The chemical problem at this site on spheroidene monooxygenase from Rhodobacterales was how to bind a surface that mixed charged side chains, scattered hydrophobic groups and polar backbone, where a helix lay beside a stretch of strand. Covering such a surface strips water from polar groups, and a binder has to repay that cost through hydrogen bonds and close fit.

The target sequence was: MQIVTLNLFRFDKASDKIWAFVMMGLARFRLKKIKNLEFWKLFGSGTGEGFTPIPNFGVYGVLCVWENENAARNALKNESLFKRYLSRASNTSTILMKPISSRGYWSGSQPFIPRKTNPEEFVAVLTRATIRWSKLRSFWSQAPDISDRIGRDKNVIFKIGLGEVPIRQQLTFSIWNNLEHMKKFAHHAGSHKDAIQKVRKGDWFSEELYARFNVVEVNGNFRDFNQKNRN

The starting nanobody (VHH) was: EVQLLESGGGLVQPGGSLRLSCAASGFDLSLYAMSWVRQAPGKGPEWVSGIDGFSGKTYYADSVKGRFTISRDNSKNTLYLQMNSLRAEDTAVYYCARTVSANNDDQYSYRGQGTLVTVSS

A model of the two together, with the target as the first chain:
Amino acid sequence: MQIVTLNLFRFDKASDKIWAFVMMGLARFRLKKIKNLEFWKLFGSGTGEGFTPIPNFGVYGVLCVWENENAARNALKNESLFKRYLSRASNTSTILMKPISSRGYWSGSQPFIPRKTNPEEFVAVLTRATIRWSKLRSFWSQAPDISDRIGRDKNVIFKIGLGEVPIRQQLTFSIWNNLEHMKKFAHHAGSHKDAIQKVRKGDWFSEELYARFNVVEVNGNFRDFNQKNRN
Amino acid sequence: EVQLLESGGGLVQPGGSLRLSCAASGFDLSLYAMSWVRQAPGKGPEWVSGIDGFSGKTYYADSVKGRFTISRDNSKNTLYLQMNSLRAEDTAVYYCARTVSANNDDQYSYRGQGTLVTVSS
Repeated sequence: MQIVTLNLFRFDKASDKIWAFVMMGLARFRLKKIKNLEFWKLFGSGTGEGFTPIPNFGVYGVLCVWENENAARNALKNESLFKRYLSRASNTSTILMKPISSRGYWSGSQPFIPRKTNPEEFVAVLTRATIRWSKLRSFWSQAPDISDRIGRDKNVIFKIGLGEVPIRQQLTFSIWNNLEHMKKFAHHAGSHKDAIQKVRKGDWFSEELYARFNVVEVNGNFRDFNQKNRN
Repeated sequence: EVQLLESGGGLVQPGGSLRLSCAASGFDLSLYAMSWVRQAPGKGPEWVSGIDGFSGKTYYADSVKGRFTISRDNSKNTLYLQMNSLRAEDTAVYYCARTVSANNDDQYSYRGQGTLVTVSS
């Protein structure tokens, strides 16, 4: 059964930030060699919890899709690449999850294989898009407001914005108490609903993917990456 | 398949010490987030301590920090909780659990049957 992992890393020292930035180019060569790793992506983040286009050189992410849970857990513990990230990071978090639904494409592929699982208390949502050049201004003008509204919902445990390519690509990742609460938020009248309608009418994206997951396990403290916008 | 068996509970005087053990079977304990959760009579569950599966980082509730130590022995597939300077308020049934998070989380995918710790003069 496929397992998806999202590693988040914070770096404080200037030397570690430089190392992490260089790894955005170099980590792929090690990732390509890891057994049972089916798909991977490297991310930077932005200020405002990743919901602005201004780079945050202290926060990075790695998403991996593993053939099975044992492959994921053994690699995270034993692979030198992940050990080096952990040794340099001032704070880390790892979220292990199972796909329960997926639609759309990521780099021309469908990396997630959804399966029925028993109900889980926590649900993760991943939305990833490549933004058309002509729509960049419209997208980024609304991203901070949408992040603020999501962050005020007490059923949202965590949210972060990540990007593969600065400005043009945005991944939004969030964790919710359960599926029912996530659905109630999506139905609520507000900027989230309005943003979805604007995206559909405005054709903002050249590629998009939406996926839902059951959270299996969290290592570290992902809340350290969730900079509350005022509270 | 997955089983967690706690042991080491008992009656102890205030200021005393106990070591709880949790024997795990059906999975490699060293790869999973593990916690100790306790439930005092008439109260809800309270997270006590946890250990990350990958980093091995340990976490403690403020009420036990400095007195309790979580550890594991990978060769025996066993989780431990060393409890020192015990107080009456530590009286509870202690559960070993495979939790979603090792850091302040009393939600679990698997839990043992528990072992009773009574701290009384």

All structures and binding outcomes here were computer predictions, not measurements. Numbering runs sequentially along each chain rather than by an antibody scheme. Each mutant was compared with the template, meaning the best design up to that point.

The first mutant was Y32A, and the prediction was greatly reduced binding. In the template, Y32 of CDR1 lay against the target's R73, whereas the alanine version could not be placed reliably on the target. A methyl group probably could not replace the broad face that an aromatic ring offers to arginine. Y32 stayed.

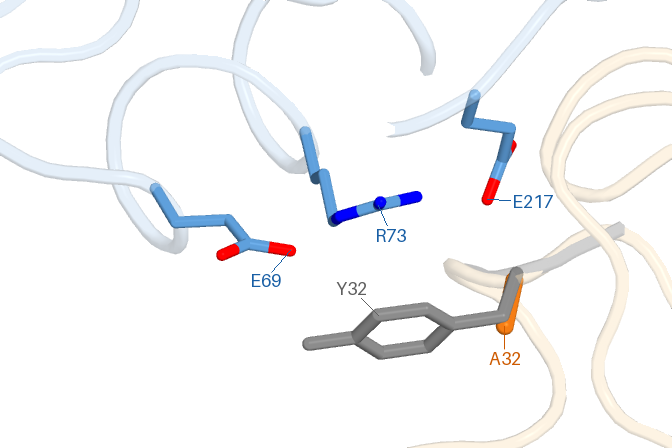
Y32A laid onto the template's pose near target E69, R73 and E217, with the old side chain gray, the new one orange and target residues blue. In every panel, a dashed line is a polar contact in that particular model; the text goes by what most predictions agree on, which may be fewer bonds.

With G53A, predicted binding improved greatly over the template. This CDR2 residue made a backbone hydrogen bond to target N219 both before and after, so the contacts did not explain the gain. Alanine may have steadied the loop or filled a little space. This mutant became the template.

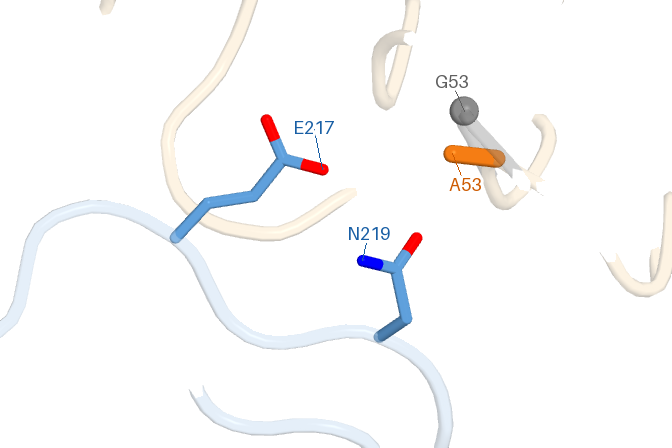
G53A beside target E217 and N219.

Swapping in A53G+D106P gave a much weaker predicted binder. Position 53 kept its backbone bond to target N219, and position 106 in CDR3 had no consistent target contact as either residue. Undoing the alanine could have been enough to explain the loss, leaving the proline's effect unknown. Neither mutation was kept.

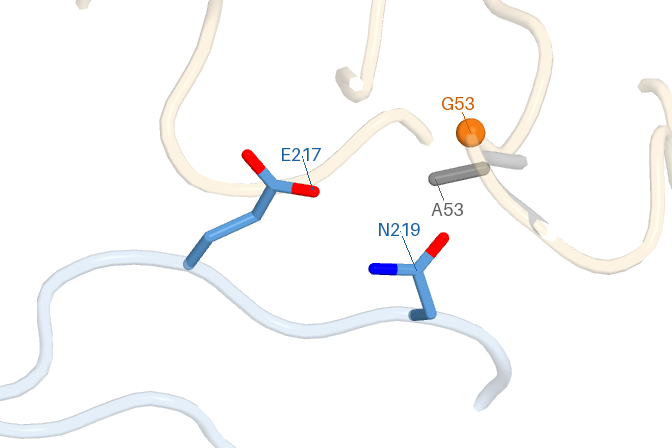
A53G, from A53G+D106P, beside target E217 and N219.

F54Y+V100L amounted to a large predicted setback. In the template, F54 of CDR2 nestled among target R73, L76, K77 and N219, while V100 of CDR3 paired backbone to backbone with target V218. The mutant had no dependable binding geometry. An added hydroxyl might have been awkward near the target's leucine, but this pair alone could not assign blame, and it was dropped.

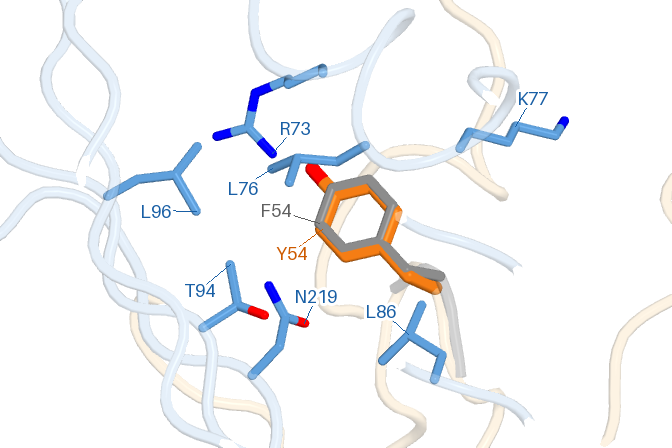
F54Y, from F54Y+V100L, among target residues including R73, L76, K77, L96 and N219.

Next came Y32N, predicted to reduce binding sharply. Where tyrosine had rested on target R73, asparagine only grazed R73 and E217. A short polar side chain apparently could not stand in for the ring, so the template was unchanged.

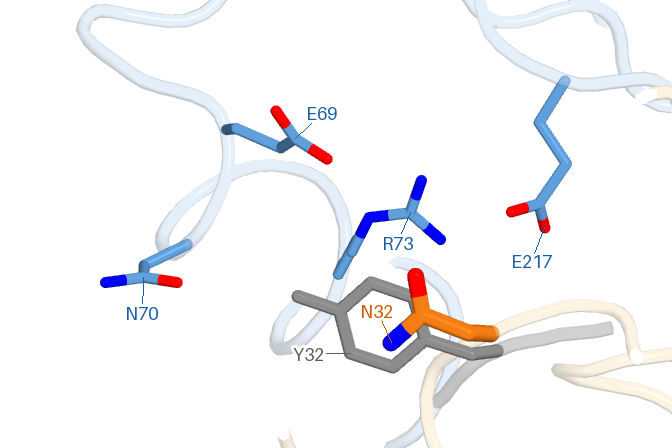
Y32N near target E69, N70, R73 and E217.

With L31I+A53N, modelled binding deteriorated severely against the template. L31 in CDR1 had leaned on target R73 and K77 and hydrogen-bonded to R73 through its backbone, while A53 had bonded to target N219. No trustworthy placement emerged for the mutant. Either isoleucine's branching near the backbone or asparagine's polar bulk could have disturbed the fit, and both were discarded.

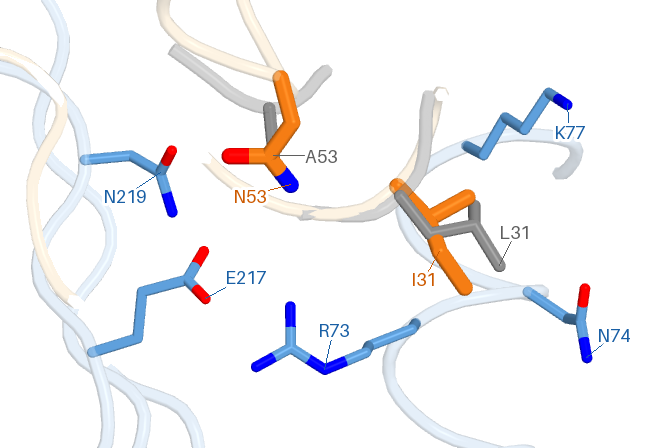
L31I+A53N laid onto the template's pose, with target R73, N74, K77, E217 and N219.

Putting in Y32T left the nanobody a weaker predicted binder. Threonine gave up the ring's packing against target R73 and only brushed R73 and E217. Elsewhere, binder R98 gained a salt bridge to target E69 but also approached the positively charged R73. The new ion pair seemingly did not cover those costs, and tyrosine was retained.

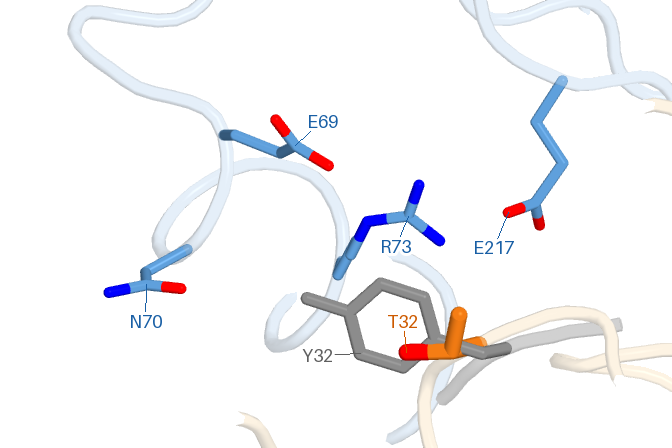
Y32T near target E69, N70, R73 and E217.

The computed verdict on Y32R was a setback. Arginine was long enough to keep packing against target R73, and it added a salt bridge to target E69. It also put two positive charges side by side, which plausibly offset that benefit. Tyrosine supplied contact without repulsion and remained in the template.

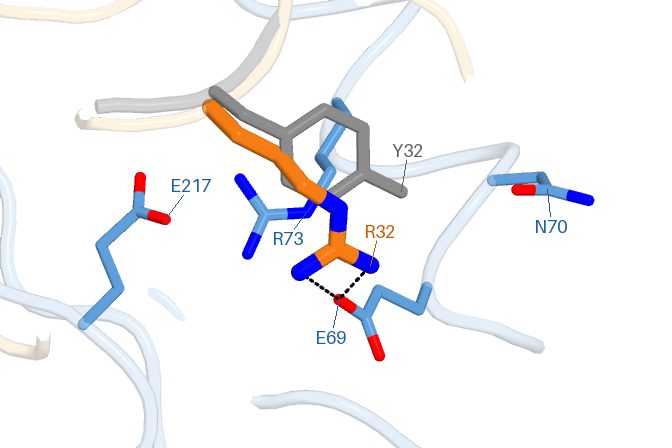
Y32R near target E69, N70, R73 and E217.

For D52N, the prediction was a steep reduction in binding. D52 in CDR2 had sat against target N219 and hydrogen-bonded to the backbone of G220, and the mutant yielded no convincing complex. Asparagine is nearly the same size, but removes the charge and turns an acceptor oxygen into a donor group. That suggested the carboxylate itself mattered. D52 was kept.

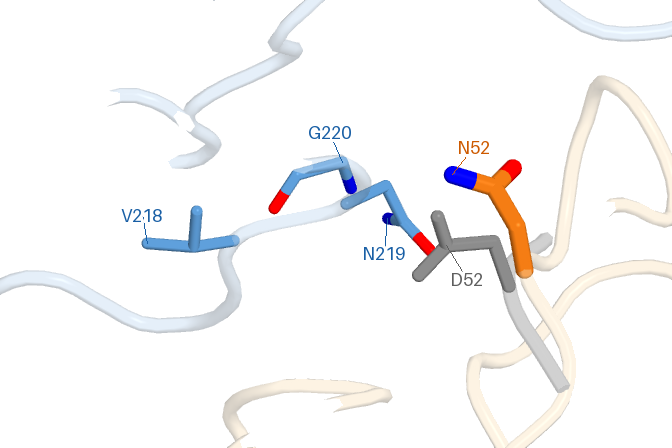
D52N alongside target V218, N219 and G220.

With A53Y, predicted binding fell far below the template's. Tyrosine preserved the backbone bond to target N219 and added packing against R73, L76, E217 and N219. However, the binder's neighbouring F54 lost target R73 and K77 and picked up F9, while binder N103 gained a hydrogen bond to the backbone of target G220. The new ring probably competed for space that F54 had used well, a reminder that added contacts can displace better ones. Alanine stayed.

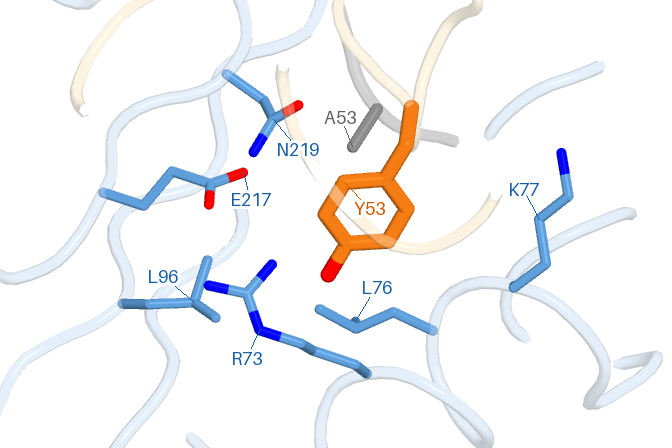
A53Y among target R73, L76, K77, L96, E217 and N219.

Swapping in A33L+A53G produced a weaker binder in the prediction. Like alanine, leucine at CDR1 position 33 touched target E217 and made a backbone hydrogen bond to it. The backbone bond from position 53 switched from target N219 to K77. Because the drop was milder than the earlier gap between glycine and alanine, glycine was the likelier cause, and leucine may even have helped. The pair was not carried forward.

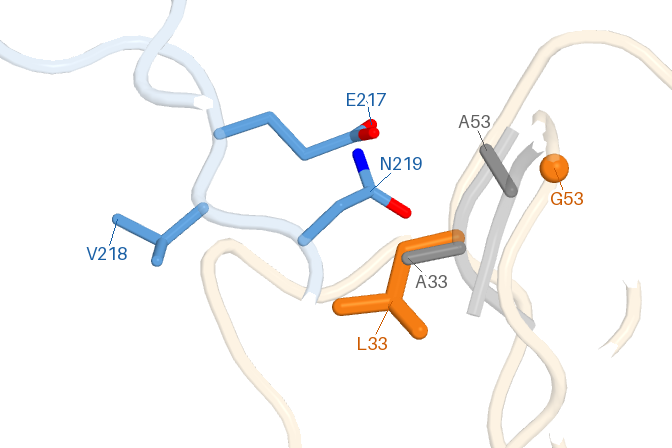
A33L+A53G beside target E217, V218 and N219.

S55W came out as a major predicted setback. Serine in CDR2 had only just reached target L86, whereas tryptophan packed against it. That contact looked favourable and did not explain the result, although so large a ring may have strained the loop. Serine was retained.

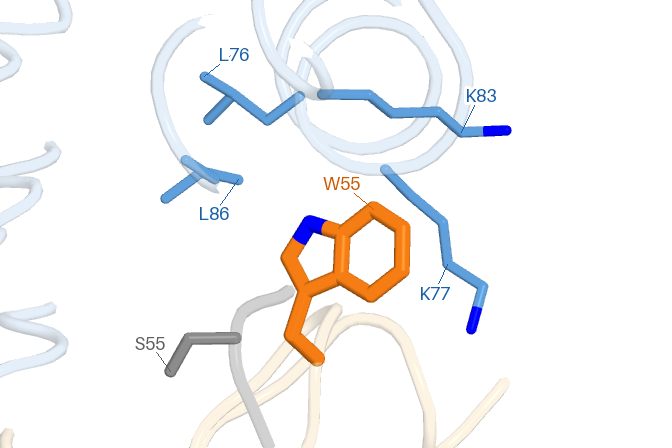
S55W near target L76, K77, K83 and L86.

The call on L31G was much lower predicted binding. The backbone hydrogen bond to target R73 survived, but the packing against R73 and K77 vanished. Arginine and lysine have long hydrocarbon stems, and leucine probably contributed by covering them. Glycine may also have loosened CDR1. The template kept L31.

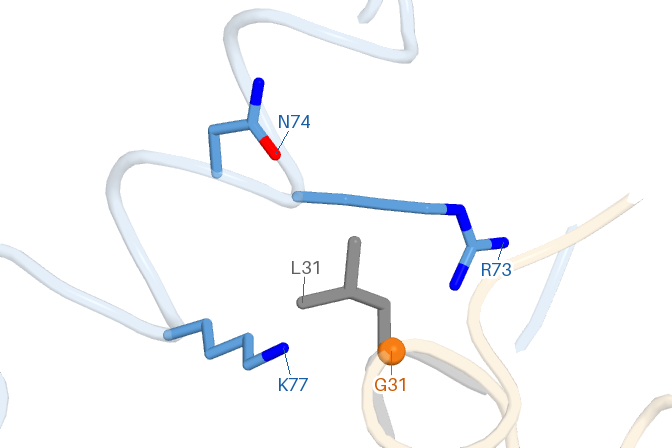
L31G beside target R73, N74 and K77.

With A33V, modelled binding improved over the template. Valine made the same backbone hydrogen bond and packing contact with target E217 as alanine, so no new partner accounted for the gain. It may have fitted more snugly, or its preference for extended backbone may have supported the existing bond. V33 joined A53 in the template.

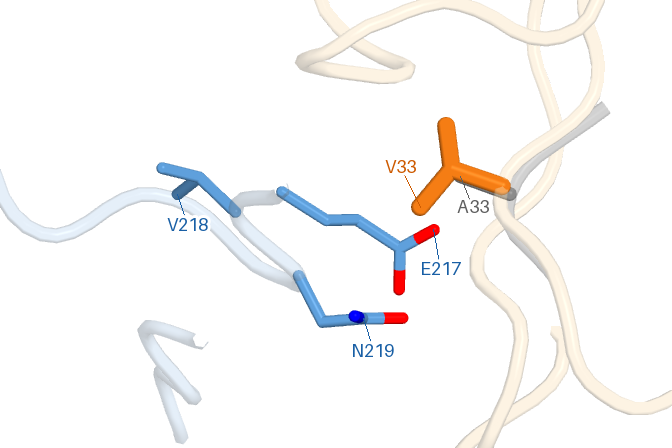
A33V alongside target E217, V218 and N219.

Putting in V100L+N103L gave a stronger predicted binder. L100 retained the backbone pairing with target V218 and added packing against F122, V215, V216 and E217. Further along CDR3, L103 settled against target N221, which asparagine had scarcely reached, and binder S30 gained a backbone hydrogen bond to target K77. Broader packing was a plausible cause, though neither leucine was tested alone. The result also pointed to F54Y as the likelier problem in F54Y+V100L, albeit on a different template. Both leucines were kept.

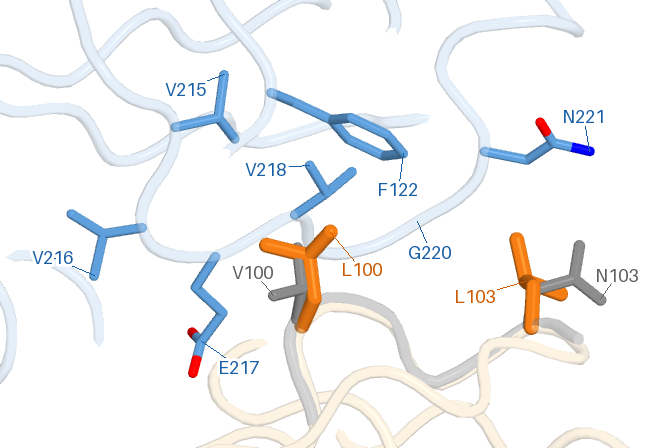
V100L+N103L with target residues including F122, V215, V216, E217, V218 and N221.

The best design overall was A33V+G53A+V100L+N103L, which had a confidently modelled interface and was predicted to bind far better than the start.

Its sequence was: EVQLLESGGGLVQPGGSLRLSCAASGFDLSLYVMSWVRQAPGKGPEWVSGIDAFSGKTYYADSVKGRFTISRDNSKNTLYLQMNSLRAEDTAVYYCARTLSALNDDQYSYRGQGTLVTVSS

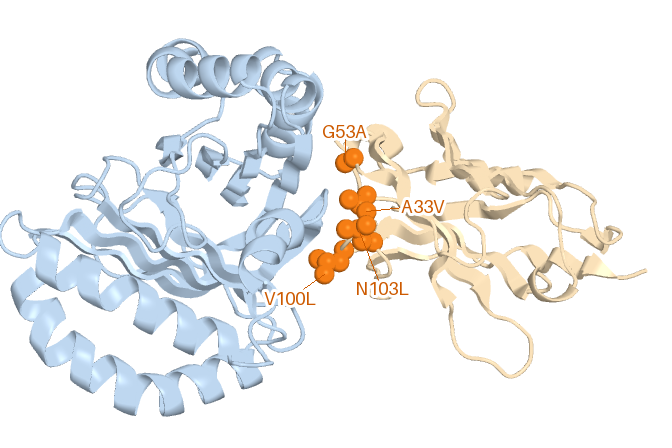
The whole final complex, with the target pale blue, the binder pale orange and side chains that differ from the start as orange spheres.

Taken together, the predictions favoured a binder that covered the target's helix around R73, L76 and K77 with hydrophobic and aromatic side chains, namely L31, Y32 and F54. Along the target's stretch from E217 to G220, they favoured hydrogen bonds from the binder's backbone at positions 33, 53 and 100, together with an aspartate at 52. Modest nonpolar additions suited this arrangement: alanine at 53, valine at 33, and leucines at 100 and 103 as a pair.

The changes to avoid in the binder were stripping the side chain from 31, putting a small or positive residue at 32, replacing the carboxylate at 52 with an amide, using glycine or a large ring at 53, and placing tryptophan at 55. F54Y, L31I and A53N remained suspect, but were seen only in double mutants.